The starting design is a 120-residue nanobody that sits on the SPOC domain of mouse putative RNA-binding protein 15B, using its CDR2 and CDR3 loops.

Target sequence: LSEYAQTLQLGWNGLLVLKNSCFPTSMHILEGDQGVISGLLKDHPSGSKLTQLKIAQRLRLDQPKLDEVTRRIKQGSPNGYAVLLAIQSTPSGPGAEGMPVVEPGLQRRLLRNLVSYLKQKQAAGVISLPVGGSKGRDNTGMLYAFPPCDFSQQYLQSALRTLGKLEEEHMVIVIVRDT

Starting nanobody: EVQLVESGGGLVQPGGSLTLSCAASGSISIIRRMAWYRQAPGKKRELVAGITLLGIDHYMDSVKGRFTISRDNAKNSVYLQMNSLRAEDTAVYYCAASLSPLPGAPWDYWGQGTLVTVSS

Predicted structure:
Amino acid sequence: LSEYAQTLQLGWNGLLVLKNSCFPTSMHILEGDQGVISGLLKDHPSGSKLTQLKIAQRLRLDQPKLDEVTRRIKQGSPNGYAVLLAIQSTPSGPGAEGMPVVEPGLQRRLLRNLVSYLKQKQAAGVISLPVGGSKGRDNTGMLYAFPPCDFSQQYLQSALRTLGKLEEEHMVIVIVRDT
Amino acid sequence: EVQLVESGGGLVQPGGSLTLSCAASGSISIIRRMAWYRQAPGKKRELVAGITLLGIDHYMDSVKGRFTISRDNAKNSVYLQMNSLRAEDTAVYYCAASLSPLPGAPWDYWGQGTLVTVSS
Repeated sequence: LSEYAQTLQLGWNGLLVLKNSCFPTSMHILEGDQGVISGLLKDHPSGSKLTQLKIAQRLRLDQPKLDEVTRRIKQGSPNGYAVLLAIQSTPSGPGAEGMPVVEPGLQRRLLRNLVSYLKQKQAAGVISLPVGGSKGRDNTGMLYAFPPCDFSQQYLQSALRTLGKLEEEHMVIVIVRDT
Repeated sequence: EVQLVESGGGLVQPGGSLTLSCAASGSISIIRRMAWYRQAPGKKRELVAGITLLGIDHYMDSVKGRFTISRDNAKNSVYLQMNSLRAEDTAVYYCAASLSPLPGAPWDYWGQGTLVTVSS
């Protein structure tokens, strides 16, 4: 899967954060709009790229919830969404350049640990964008971080044509702009 | 080299239905986006509907609710189901394909077109 990610354009790299754990991650564009990624993943006080994405909510992986995510994607088509493949960032791997320093107080962990947590909870991680609130802003949206599941695997199987069941540590990231 | 071949055009009465098909052959690379365009005599070519590899579709306003785009990724084929056809839907319909997943990227390949005539 890392080899496939090298064929894709890097959309974002940084730390996914859950509680006191951080997970070095690179996200590679499967499809969708680059402006959605760059526009929603800004640190709004500075205008710079966000270096951390804190998962503060979960979305249960049941069909009504997944249908709503699909509806939001379609409402944003073609320029209001992006879908990305997220993989573990390593010093020699794709997306290693520009990774932020881990702050004291956060414990660095492998991406597979976040995946295992979300699988156990049968949930995707959810982040409201922009980070820090949407007051006075017209460019808002949501980020969904899916562990491997039937919903997220449909995106990879469509993109790769011949992938079987994927058991490598990865996530599928969906970013949608609010309309 | 990729070749796109449309089929399914023809003459139909107002209110009728047609299904257009477009098959891509010769592609070594994954076709990331596919679309249907149409051009009526004396008018510019316009986007009717598009669909991505992941199945995310979009439509021009005048066809929403009447037309449905779909694709079969294994066959590199795209389809346009046209229901409740109207005289203004009369046009040559063209299939387009892109190797880029990005919505602003240009279309790399075009078909020859298939004529749809809606007339009593």

Every structure and binding effect here is computed, not measured. Residues are numbered sequentially along each chain, not by an antibody scheme.

In CDR2, binder Thr52 and the Leu54 backbone hydrogen-bond to Glu31, on a target strand. Leu54 also lies against target Val83 and Tyr155, and Ile56 against target Ile73 and Tyr81. Binder Asp57 forms a salt bridge with target Lys74, while His58 rests on the target's Ser77–Pro78 loop. In CDR3, Pro101, Leu102 and Pro103 follow the target from Glu31 to Gln34.

## Mutant 1: L54Y

Would L54Y make a stronger or a weaker candidate for binding? Neither; the prediction is about the same.

Binder Tyr54 gives up leucine's contact with target Val83 and its backbone hydrogen bond to Glu31, but bonds to the backbone of target Tyr155. CDR3 also picks up target Ile29 and Asn79. These changes plausibly cancel, and the starting design remains the parent sequence, on which the next mutant is built.

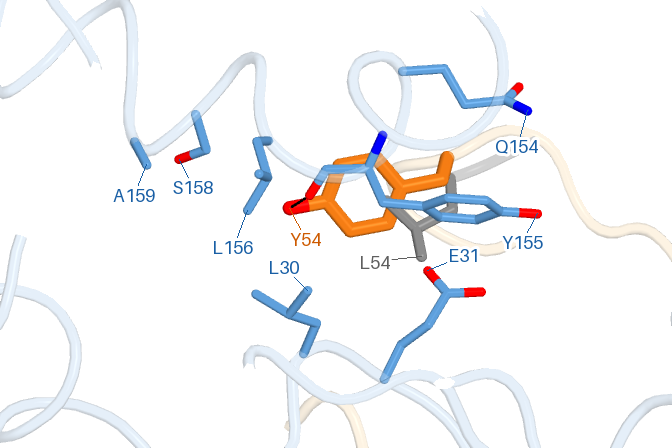
L54Y near target Glu31 and Tyr155, with the old side chain gray, the new one orange and target residues blue. Dashes in these pictures mark polar contacts in a single prediction; the text counts only contacts that most of the models share.

## Mutant 2: T52W+D57S+H58I

Is T52W+D57S+H58I a gain, a loss or neutral for binding? A large predicted loss.

The nanobody has no reliable placement, so its new contacts are unknown. Tryptophan may be too bulky where binder Thr52 bonded to target Glu31, and serine cannot keep the salt bridge to target Lys74, but no mutation can be blamed alone. All are dropped.

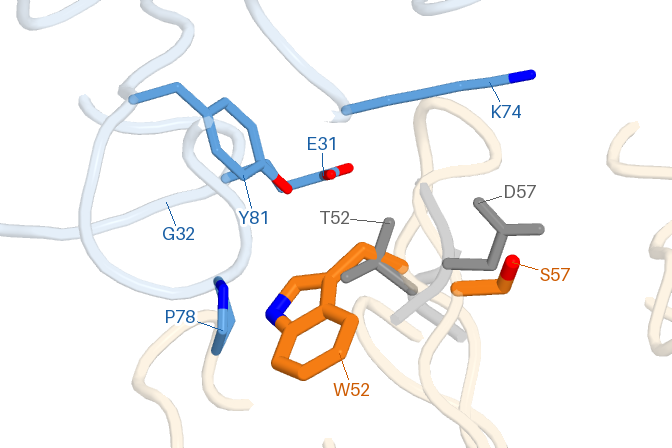
T52W and D57S, with target Glu31, Lys74 and Tyr81.

## Mutant 3: H58K+P101S+P103S

Does H58K+P101S+P103S tighten or loosen the modelled complex? It probably loosens it.

The serines add hydrogen bonds to the target backbone at Leu30, Gly32 and Pro78. However, binder Lys58 lacks histidine's contact with target Ser77, Asp57 loses its bonds to target Lys74 and Ser77, and Leu54 leaves target Val83. Removing both prolines may also make CDR3 too flexible. The parent sequence stays.

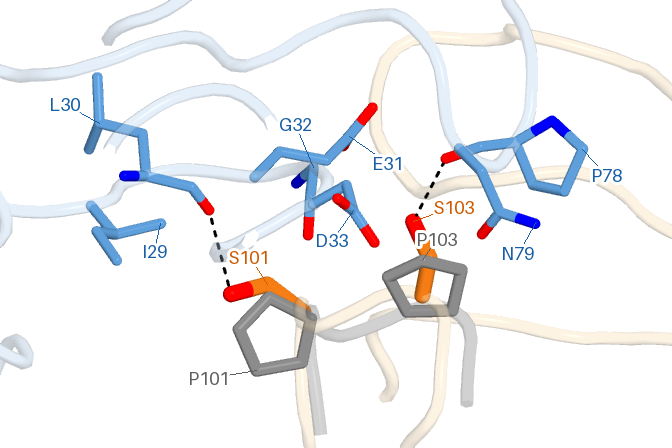
P101S and P103S, with target Leu30, Gly32 and Pro78.

## Mutant 4: L54D+P101K+P103I

Would the nanobody bind better or worse after L54D+P101K+P103I? Far worse, by prediction.

No dependable binding arrangement emerges. Aspartate puts a negative charge where leucine met target Val83 and the acidic Glu31, a likely mismatch, although the proline replacements could matter as much. None is kept.

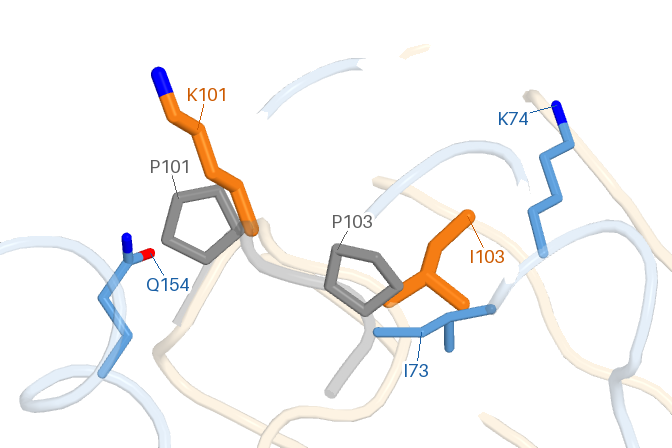
P101K and P103I, with the old binder laid onto the new pose, and target Ile73, Lys74 and Gln154.

## Mutant 5: I56F+H58K+P103S

Would I56F+H58K+P103S leave binding unaffected? No, predicted binding rises greatly.

Binder Phe56 keeps isoleucine's contacts with target Ile73 and Tyr81 and also reaches Lys74 and Tyr155, suggesting that the ring fills this largely hydrophobic patch more completely. Where proline only rested against the target, Ser103 hydrogen-bonds to its Gly32, Asp33, Pro78 and Asn79.

Binder Lys58 retains only target Pro78, and Asp57 loses its salt bridge and backbone bond, yet the gains appear to outweigh this. The mutations share the credit, and all enter the parent sequence.

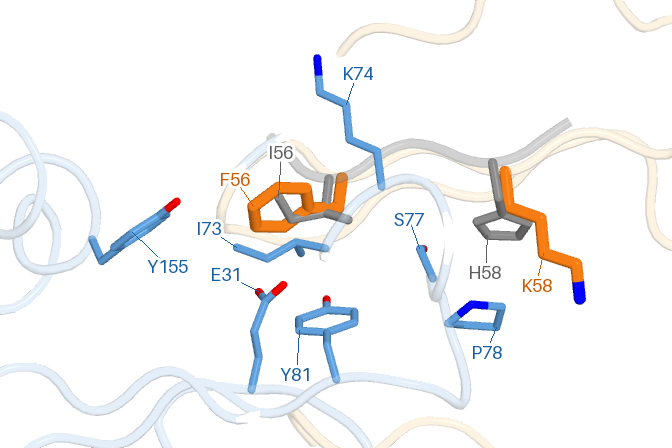
I56F and H58K, with target Ile73, Lys74, Pro78, Tyr81 and Tyr155.

## Mutant 6: L54Y

Would an L54Y mutant outcompete this new parent sequence? No, it is predicted to lose by a wide margin.

Leucine's contacts with target Glu31, Val83 and Tyr155 give way to an uncertain placement. With binder Phe56 now also against Tyr155, there may be less freedom to accommodate tyrosine's hydroxyl. A mutation that was neutral in one background is rejected in another.

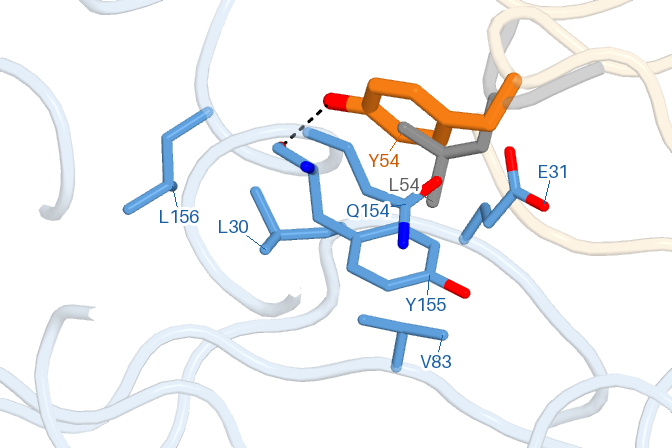
L54Y, with target Glu31, Val83 and Tyr155.

## Mutant 7: F56E+L102N+S103H

Is F56E+L102N+S103H a stronger or a weaker candidate? Much weaker, the prediction suggests.

The complex cannot be modelled with confidence. Charged or polar groups replace the binder's hydrophobic contacts with target Ile73, Tyr81 and Ile29, and histidine may not fit serine's hydrogen-bonding site. Any of these could contribute, and the parent sequence stands.

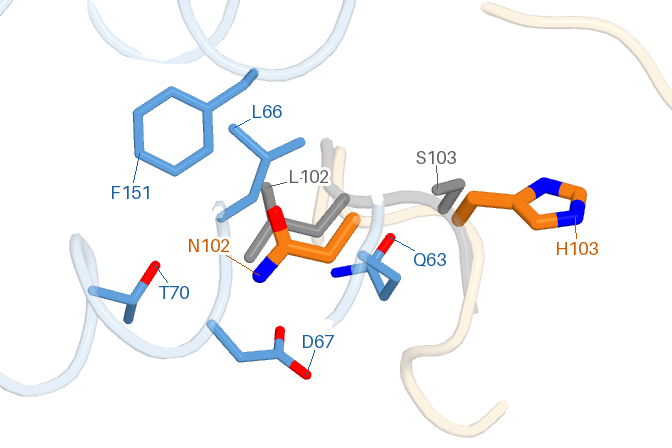
L102N and S103H, with the old binder laid onto the new pose, and target Leu66, Asp67 and Thr70.

## Mutant 8: P101M

Does P101M count as a gain, a loss or neutral? A large loss in computed binding.

Binder Met101 keeps proline's contacts with target Glu31 and Gly32 and adds Leu30. Elsewhere, Ser103 loses its hydrogen bonds to target Asp33 and Asn79, and Phe56 leaves target Lys74. Proline's rigid ring plausibly shapes CDR3 so that Ser103 can reach its partners. Pro101 is retained.

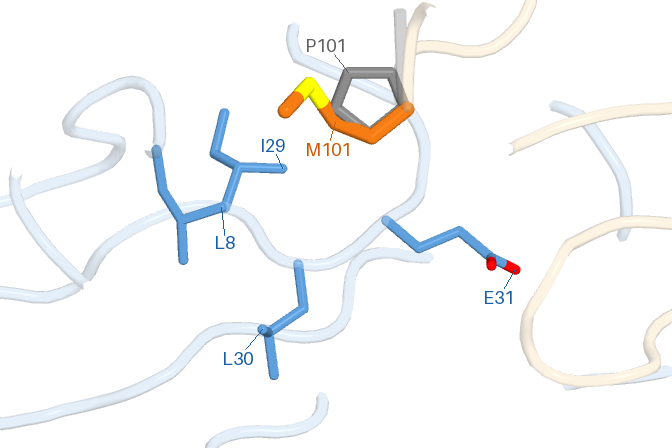
P101M, with target Ile29, Leu30 and Glu31.

## Mutant 9: I31L+L54F+F56I

In the model, does I31L+L54F+F56I tighten or loosen the complex? It loosens it.

Binder position 31 makes no lasting contact before or after, and Phe54 adds target Leu30. Binder Ile56 gains target Ser77 but loses Lys74 and Tyr155, while Ser103 loses bonds to target Pro78 and Asn79. Removing the ring at 56 is a plausible cause, though it is not isolated here. The set is discarded.

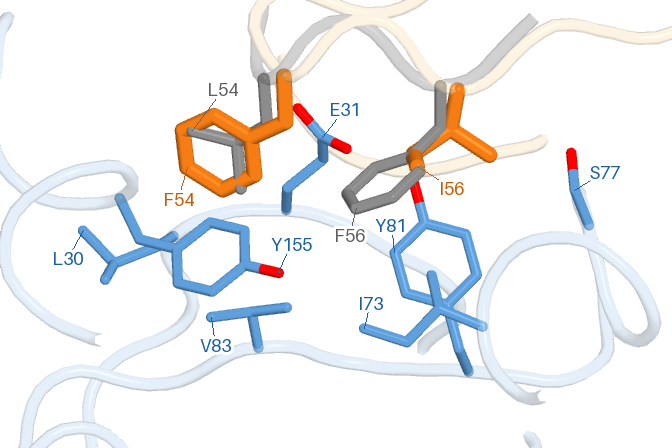
L54F and F56I, with target Leu30, Ile73, Tyr81 and Tyr155.

## Mutant 10: L102T

Is binding better or worse after L102T? It is expected to be far worse.

Binder Leu102 lies against target Ile29 and Gln34; with threonine, the nanobody finds no convincing position. The shorter, more polar side chain probably cannot cover Ile29 as leucine does. Leu102 stays.

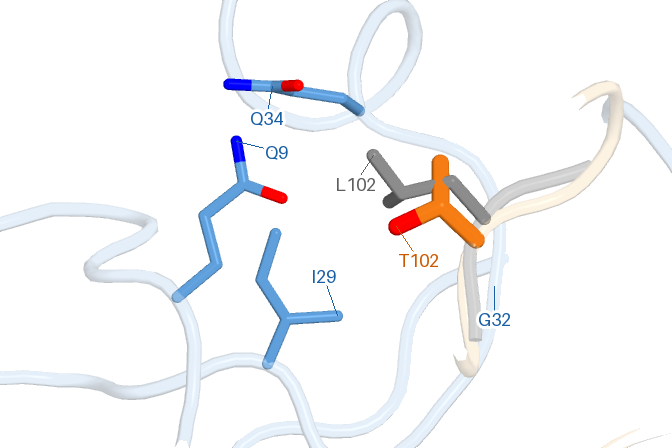
L102T, with target Gln9, Ile29 and Gln34.

## Mutant 11: K58I

Is it true that K58I makes no difference to binding? No, predicted binding rises.

Binder Lys58 touches only target Pro78, whereas isoleucine meets Ser77 too. An uncharged side chain may suit this loop better than lysine, particularly with target Lys74 nearby. K58I joins the parent sequence.

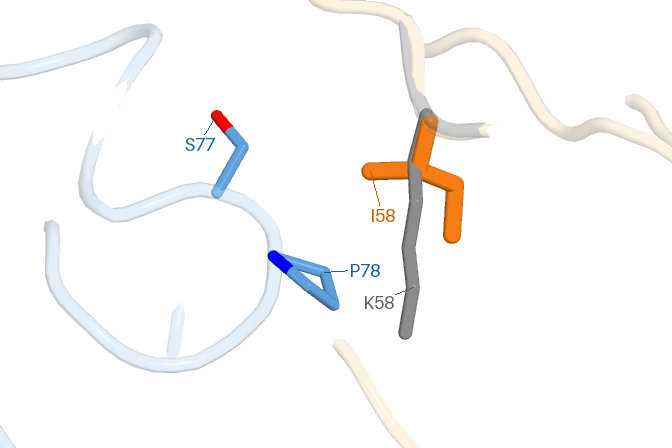
K58I, with target Ser77 and Pro78.

## Mutant 12: R32H+L54F+I58H

Would R32H+L54F+I58H outcompete the parent sequence? Plausibly, though its predicted edge is slight.

Binder Phe54 preserves leucine's contacts and adds target Leu30, which Pro101 now touches too. In CDR1, position 32 only grazes the target either way. Binder His58 gives up target Ser77, but the Asp57 backbone bonds to it again. Broader hydrophobic contact at 54 may help, although its share cannot be separated. All three mutations carry forward.

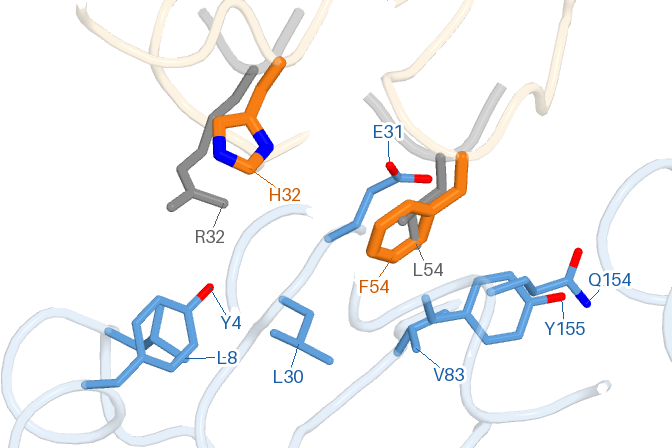
R32H and L54F, with target Tyr4, Leu30, Val83 and Tyr155.

## Mutant 13: I30S+F56W+S103Q

Does I30S+F56W+S103Q give a stronger or a weaker candidate? Weaker, according to the model.

Binder Trp56 reaches target Thr70 but leaves Tyr155, and Gln103 lacks serine's bonds to target Asp33 and Asn79. Binder Ser30 loses a faint contact with target Ser158, and the Leu53 backbone no longer bonds to target Glu31. The larger side chains may fit less well, even though Asp57 regains its salt bridge. The parent sequence is unchanged.

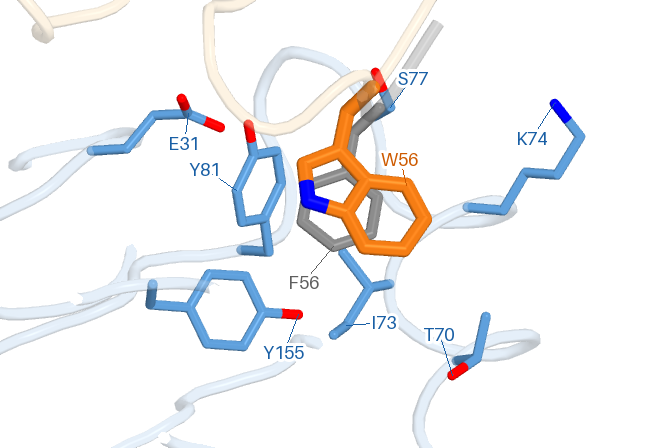
F56W, with target Thr70, Ile73, Tyr81 and Tyr155.

## Mutant 14: F56S

Gain, loss or neutral: which describes F56S? A large loss in predicted binding.

Binder Ser56 hydrogen-bonds to target Glu31 and Tyr81 but abandons Ile73, Lys74 and Tyr155. The backbones of binder Leu53 and Phe54 also lose their bonds to Glu31. The ring seems both to fill its patch and to steady CDR2, which new polar contacts do not make up for. Phe56 stays.

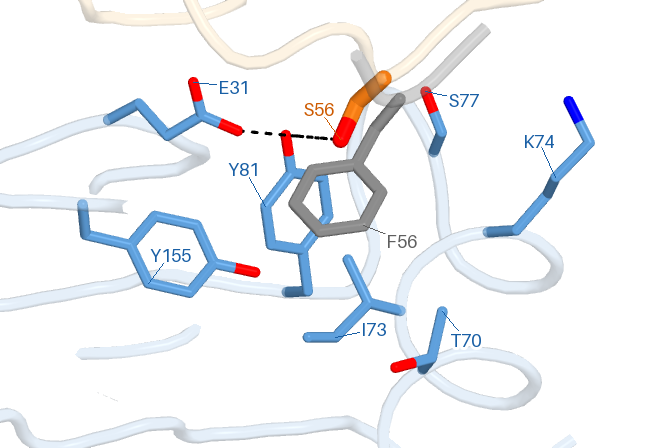
F56S, with target Glu31, Ile73, Tyr81 and Tyr155.

## What this target wants

The best design is mutant 12, which differs from the start by R32H+L54F+I56F+P103S. It is predicted to bind far better than the starting design, with a confidently modelled interface.

Final nanobody: EVQLVESGGGLVQPGGSLTLSCAASGSISIIHRMAWYRQAPGKKRELVAGITLFGFDHYMDSVKGRFTISRDNAKNSVYLQMNSLRAEDTAVYYCAASLSPLSGAPWDYWGQGTLVTVSS

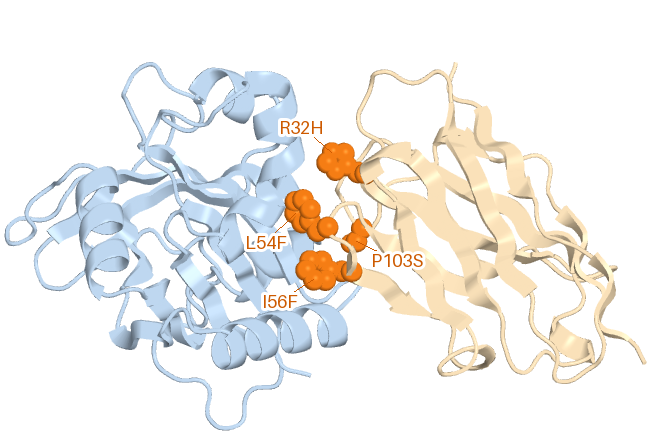
The final complex, with the target pale blue, the binder pale orange and side chains that differ from the start as orange spheres.

In CDR2, the predictions favor phenylalanine at 56, against target Ile73, Lys74, Tyr81 and Tyr155, and phenylalanine or leucine at 54, against target Val83 and Tyr155. Binder Thr52 and the neighboring backbone supply hydrogen bonds to target Glu31. Isoleucine or histidine at 58 suits target Pro78, while the Asp57 salt bridge appears dispensable.

In CDR3, they favor rigid Pro101, hydrophobic Leu102 against target Ile29, and small, polar Ser103 bonding to target Gly32, Asp33 and Asn79.

They argue against serine at 56, methionine at 101, threonine at 102 and, in the improved background, tyrosine at 54. Acidic residues at 54 or 56 and tryptophan at 52 or 56 also look unfavorable, though these appear only alongside other mutations. Above all, the predictions discourage trading hydrophobic fit or loop shape for extra hydrogen bonds.